The target is glutaredoxin-related protein.

Target sequence: MIKIYGMRTCPDCTFVDEQVVNDSRFEVIDIGEHVRNLKAFLKLRDNNPVFDDAKRHGYAGIPCFVLEDGRVTLSPEEVGLQSRDEKAPSCRLDGKGC

Starting minibinder sequence: SAQEQREIDESLDDVEFLAAEVKRKVAGYPPVFERFDRRRRQFLRDAAEIRRIARDEGNVPAAQRALRRLMREFIPMIMAGLIALDEAQ

Every effect on binding described here, like every structure, is predicted by computation rather than measured.

## Trial 1: Asp86Lys

What happens when Asp86Lys reverses a charge in the binder's third helix?

Prediction: The variant scores below the starting design. Asp86 forms a salt bridge with target Arg45 and rests against target Lys55, whereas the lysine variant has no reliably modelled pose. A positive side chain probably both forfeits the bridge and repels these basic neighbours. The start remains the working design.

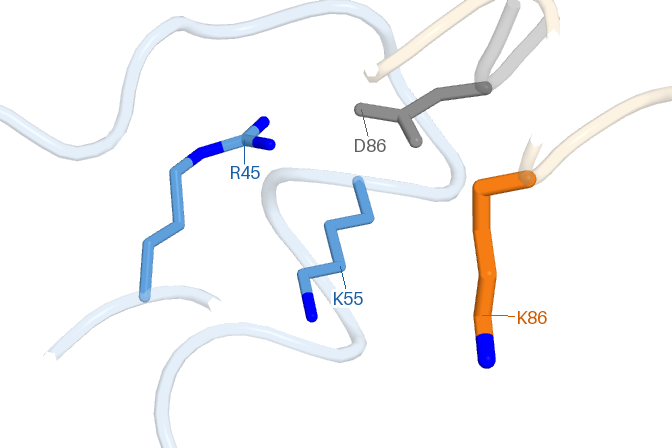
Asp86Lys beside target Arg45 and Lys55, with the old side chain gray, the new one orange and target residues blue. Dashes in these pictures mark polar contacts in a single prediction; some don't hold up in repeat predictions, and the text doesn't count them.

## Trial 2: Met71Leu

Does Met71Leu, an exchange of hydrophobic residues in helix 3, make a difference?

Prediction: Computed binding is about the same. Methionine touches target His34 and Val35, while leucine keeps only Val35, and binder Val15 loses its own contact with that valine. These small losses appear tolerable, but Met71 stays.

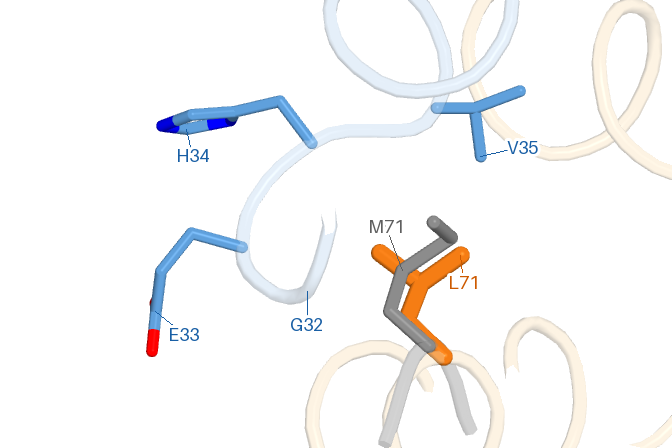
Met71Leu with target Gly32, Glu33, His34 and Val35.

## Trial 3: Met79Thr

How does Met79Thr, which puts a small polar residue in helix 3, fare?

Prediction: It scores about level with the working design. Methionine lies against target Leu42, Ala60 and Leu93; threonine keeps only Leu93, adding a hydrogen bond to its backbone. The binder shifts, so that its Phe17, Phe74 and Leu82 meet target Lys39, Val35 and Leu93 respectively, while its Ile75 and Ile83 leave target Met7 and Gly58. Gains and losses may cancel, and Met79 is retained.

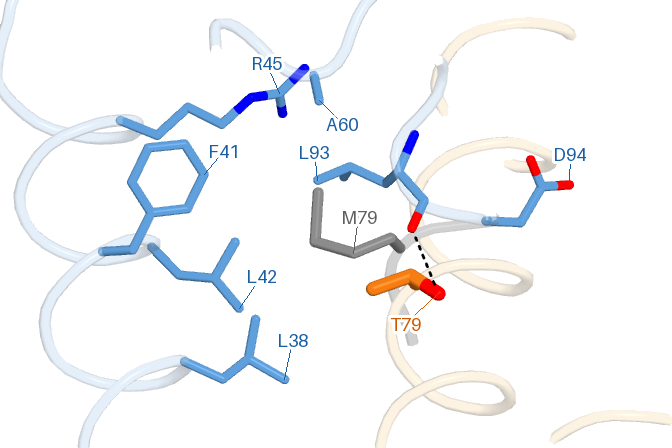
Met79Thr among target residues including Leu42, Ala60 and Leu93.

## Trial 4: Asp86Leu

What follows when Asp86Leu replaces the acid with an uncharged side chain?

Prediction: Modelled binding is far weaker, and the mutation is dropped. The binder can no longer be placed on the target with confidence. Neither leucine nor lysine can form a salt bridge with target Arg45, which suggests that losing this pairing is costly even without added repulsion.

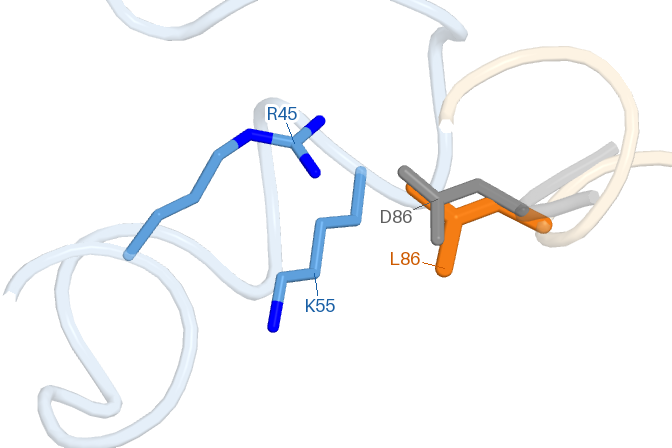
Asp86Leu laid onto the earlier design's pose, with target Arg45 and Lys55.

## Trial 5: Glu87Trp

What does Glu87Trp do by placing a large aromatic ring near the end of helix 3?

Prediction: There is little change in expected binding, so the working design stands. Glutamate sits against Gly58 in a target loop, and tryptophan only grazes that loop at Lys55, Arg56 and Gly58. Its extra surface seems to go largely unused.

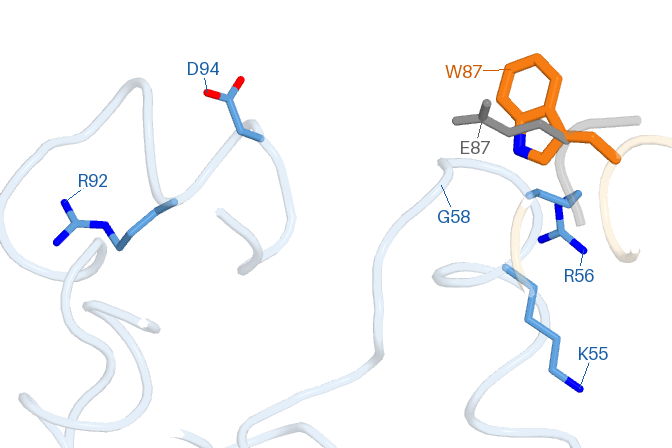
Glu87Trp near target Lys55, Arg56 and Gly58.

## Trial 6: Glu87Gln

And if Glu87Gln turns the same acid into an amide?

Prediction: This variant scores far above the working design. Glutamine keeps the contact with target Gly58 and adds hydrogen bonds to the backbone of target Lys55 and Arg56, although binder Val15 slips from target Val35. An amide can donate hydrogen bonds to backbone carbonyls, as a carboxylate cannot, which probably explains the gain. Glu87Gln joins the working design.

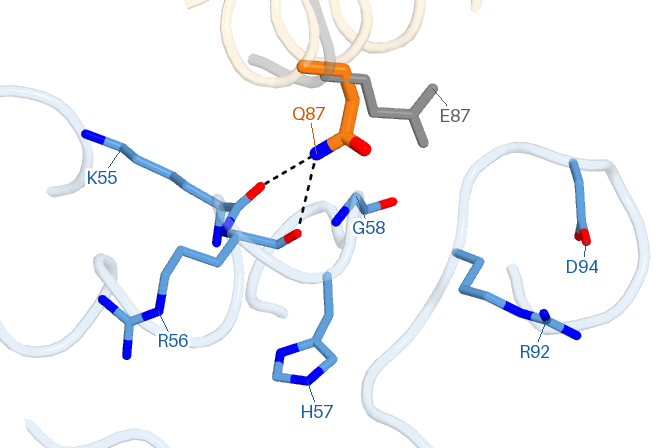
Glu87Gln alongside target Lys55, Arg56, His57 and Gly58.

## Trial 7: Leu18Asp

How does the design respond to Leu18Asp, a new charge in helix 1?

Prediction: Binding is computed to be much weaker, and Leu18 stays. Leucine nestles against Leu38 and Leu42 on a target helix, but with aspartate no dependable pose emerges. Burying a carboxylate against these leucines would strip away its water without supplying a polar partner, a likely cause of the loss.

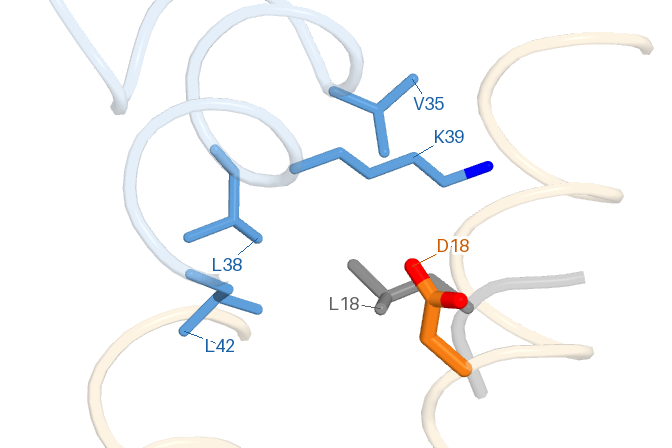
Leu18Asp with target Val35, Leu38, Lys39 and Leu42.

## Trial 8: Ile83Leu

Does it matter that Ile83Leu moves a side-chain branch in helix 3?

Prediction: The variant falls far below the working design and is set aside. Isoleucine fits against target loop residues Gly58, Tyr59 and Ala60. Leucine keeps Gly58 and reaches target Lys55 but loses the other two. Since size and hydrophobicity hardly change, shape seems to be what counts.

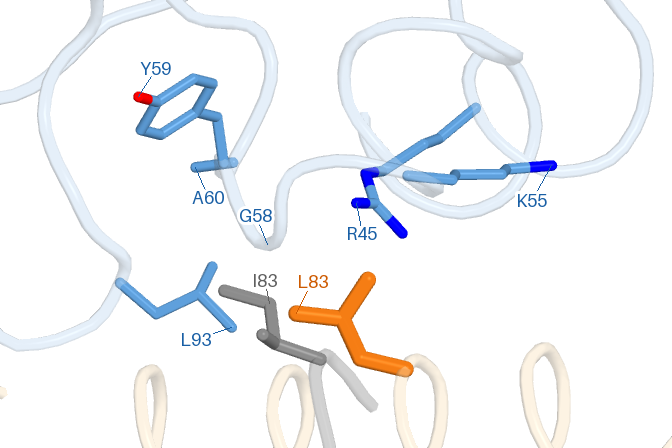
Ile83Leu beside target Lys55, Gly58, Tyr59 and Ala60.

## Trial 9: Met79Phe

What comes of Met79Phe, which trades a flexible chain for a rigid ring?

Prediction: Modelled binding weakens, so methionine is kept. In the working design, Met79 touches target Leu38, Leu42 and Ala60. Phenylalanine adds target Ile31, Phe41 and Leu93, but binder Ile75 loses target Ile31 and binder Ile78 loses target Leu38. The ring may win its contacts at the expense of its neighbours' fit.

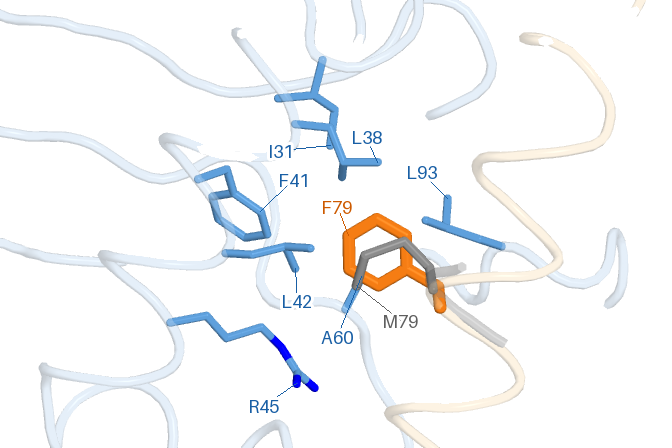
Met79Phe among target Ile31, Leu38, Phe41, Leu42, Ala60 and Leu93.

## Trial 10: Ile83Val

What if Ile83Val keeps the branch point but removes a carbon?

Prediction: It scores below the working design and is not adopted. Valine still meets target Gly58 but no longer Tyr59 or Ala60. Branching alone is apparently insufficient without isoleucine's reach.

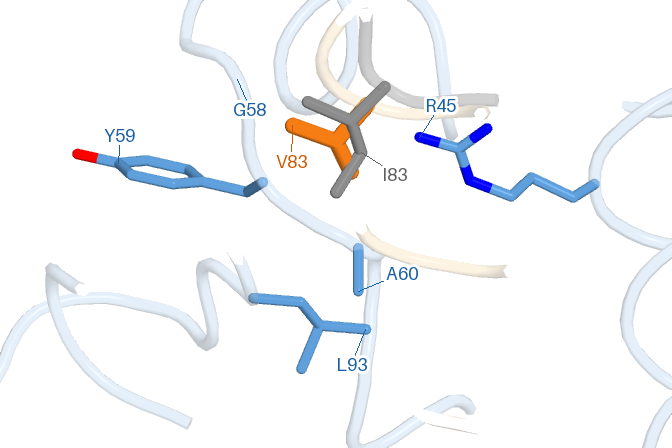
Ile83Val with target Gly58, Tyr59 and Ala60.

## Trial 11: Ile83Tyr

How does a larger, aromatic replacement, Ile83Tyr, compare?

Prediction: Weaker binding is expected, and isoleucine remains. Tyrosine holds target Gly58 but exchanges target Tyr59 and Ala60 for Leu93 and Asp94. Binder Val15 regains target Val35, yet binder Ile75 loses target Ile31, and binder Met79 loses target Leu42 and Ala60. The added bulk seems to unsettle packing along helix 3.

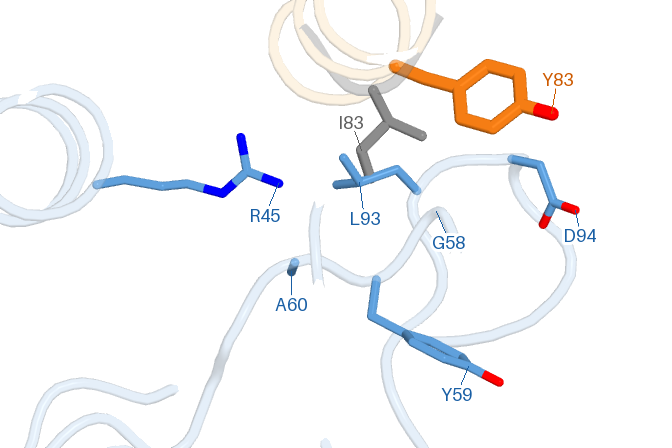
Ile83Tyr near target Gly58, Tyr59, Ala60, Leu93 and Asp94.

## Trial 12: Pro76Arg

What is the effect of Pro76Arg, which takes a proline out of helix 3?

Prediction: The two designs score about alike, and Pro76 stays. Proline only brushes target Met7, and arginine just as lightly brushes target Thr9. Arginine generally suits a helix better, but that brings no evident benefit at this peripheral position.

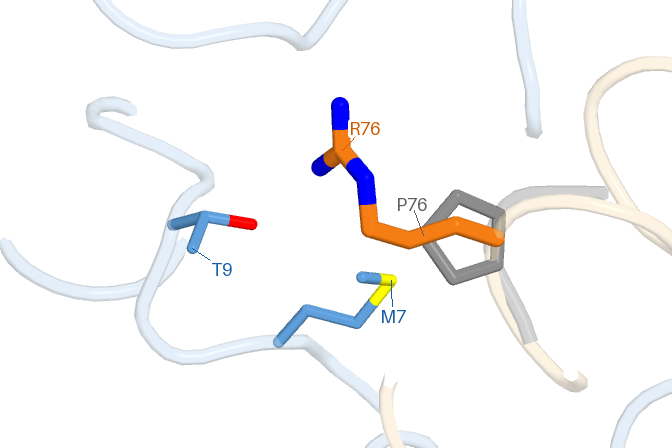
Pro76Arg with target Met7 and Thr9.

## Trial 13: Ile83Glu

How does the design fare when Ile83Glu makes position 83 acidic?

Prediction: Computed binding is far weaker, so the mutation is left out. The packing against target Gly58, Tyr59 and Ala60 disappears, and glutamate lies near the similarly charged target Asp94. Binder Asp14 gains contact with target Lys39, but binder Met79 leaves target Leu42 and binder Gln87 loses its hydrogen bond to target Lys55. Repulsion probably compounds the lost packing.

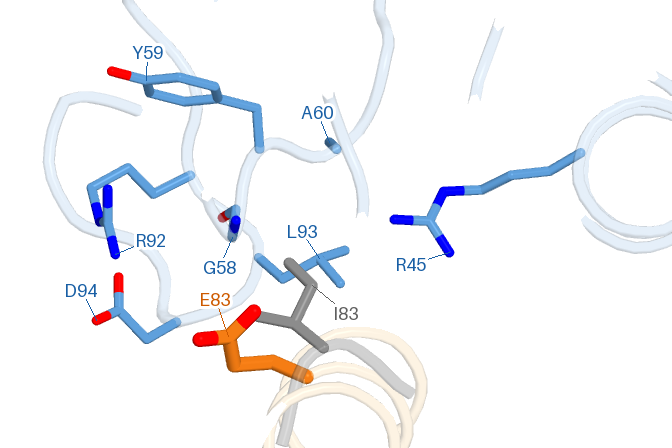
Ile83Glu beside target Gly58, Tyr59, Ala60 and Asp94.

## Trial 14: Val15Met

What happens when Val15Met lengthens a hydrophobic side chain in helix 1?

Prediction: Modelled binding is stronger. Valine scarcely reaches target Val35, whereas methionine settles against it. Binder Met71 also gains target His34, and binder Phe74 gains target Leu38. The longer chain plausibly fills a gap and helps both helices seat. Val15Met is carried forward with Glu87Gln.

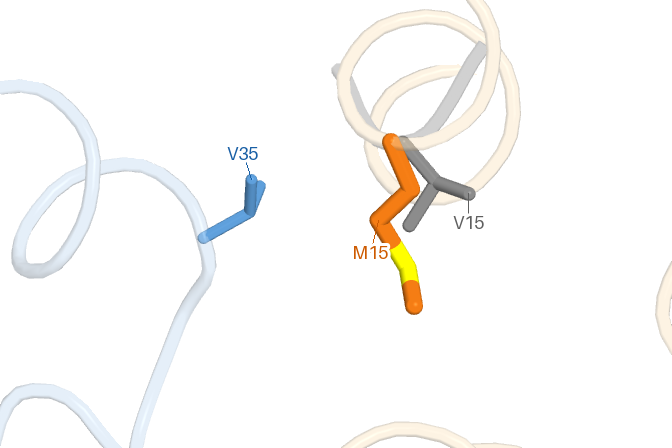
Val15Met next to target Val35.

## Trial 15: Leu18Val

Does shortening a nearby helix 1 residue with Leu18Val change anything?

Prediction: Expected binding is essentially unchanged, and Leu18 is retained. Valine gives up target Leu38 and Leu42 for Lys39, while binder Met79 picks up target Phe41. Taken with Leu18Asp, this suggests that nonpolar character matters more here than exact shape.

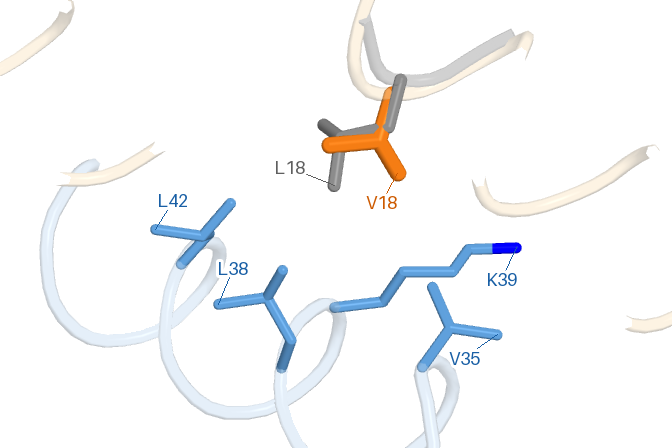
Leu18Val with target Val35, Leu38, Lys39 and Leu42.

## Trial 16: Gln87Ala

What results when Gln87Ala trims position 87 to a methyl group?

Prediction: The variant scores below the working design, which keeps glutamine. Alanine makes no lasting target contact, giving up Gly58 and the backbone hydrogen bonds to Lys55 and Arg56. This supports the inference that the amide's bonds underlie glutamine's advantage.

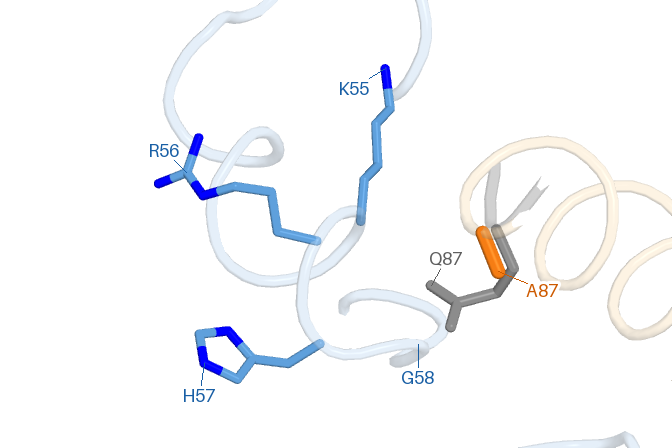
Gln87Ala alongside target Lys55, Arg56, His57 and Gly58.

## Trial 17: Phe17Glu

How does Phe17Glu, from aromatic to acidic in helix 1, compare?

Prediction: It scores roughly even with the working design and is not taken up. Neither residue makes steady contact with the target, which probably explains why so large a chemical change matters so little.

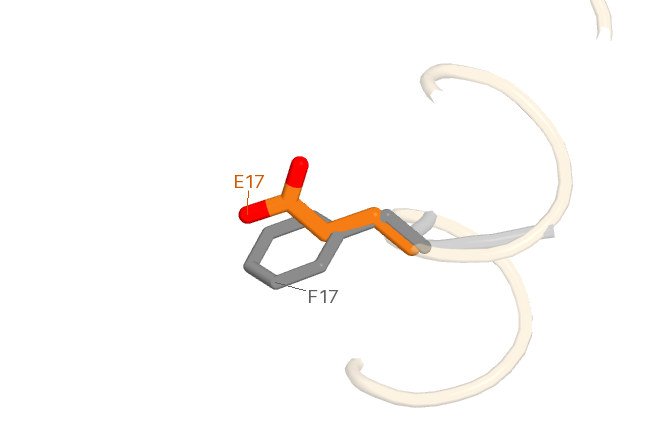
Phe17Glu, with no target residue close enough to be drawn.

## Trial 18: Ile75Ala

What does Ile75Ala do by removing bulk from helix 3?

Prediction: Binding is computed to be stronger, and the mutation enters the working design. Isoleucine presses against target Met7, Ile31, Gly32 and Leu38, all of which alanine merely skims. Meanwhile binder Met71 gains target Gly32, and binder Arg72 comes against target Arg8 despite their like charges. A smaller residue may let the helix settle closer, though the contacts alone do not clearly explain the gain.

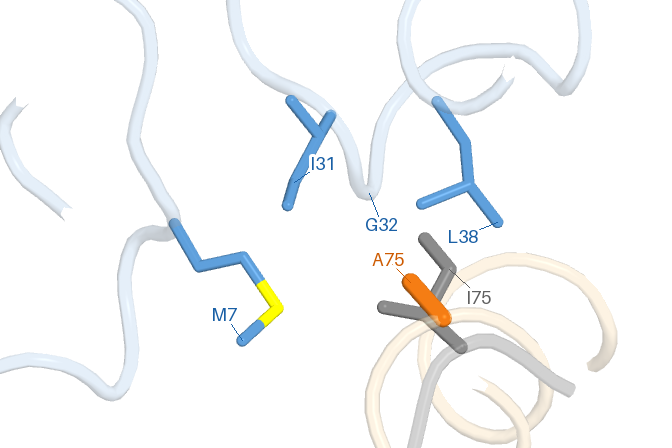
Ile75Ala with target Met7, Ile31, Gly32 and Leu38.

## The resulting design and the target's preferences

The best design of the series combines Val15Met, Ile75Ala and Glu87Gln. It scores far above the start, and its interface is modelled with confidence.

Final sequence: SAQEQREIDESLDDMEFLAAEVKRKVAGYPPVFERFDRRRRQFLRDAAEIRRIARDEGNVPAAQRALRRLMREFAPMIMAGLIALDQAQ

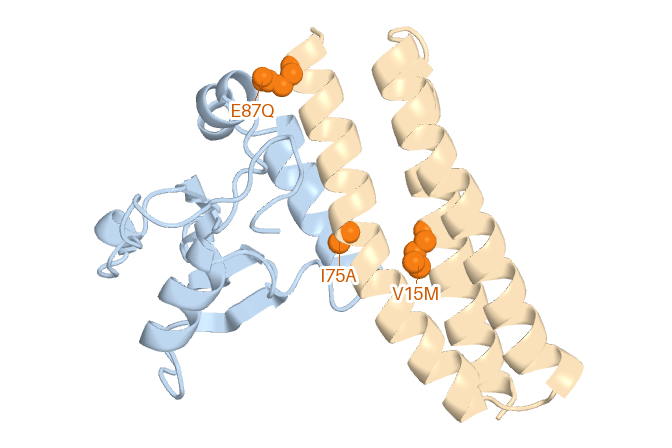
The whole final complex, with the target pale blue, the binder pale orange and the side chains changed by Val15Met, Ile75Ala and Glu87Gln as orange spheres.

The predictions favor a hydrophobic face against the target's helical Val35, Leu38 and Leu42, supplied by binder Met15, Leu18, Met71, Phe74, Ile78, Met79 and Leu82. Position 15 does better with methionine than valine, and position 75 with alanine than isoleucine. Position 18 accepts leucine or valine, 71 methionine or leucine, and 79 methionine or, with a shifted pose, threonine.

The end of helix 3 is more selective. The predictions favor isoleucine at 83 against target Gly58, Tyr59 and Ala60, aspartate at 86 to pair with target Arg45, and glutamine at 87 to bond with the backbone of target Lys55 and Arg56. The final model also has polar links that no trial tests directly: binder Ser11 to target His34, binder Asp14 to target Lys39, and binder Arg72 to target Asp30 and Glu33.

For predicted binding, the changes to avoid are an acid at 18 or 83, a bulky ring at 79 or 83, even leucine or valine at 83, loss of the acid at 86, and trimming away the amide at 87.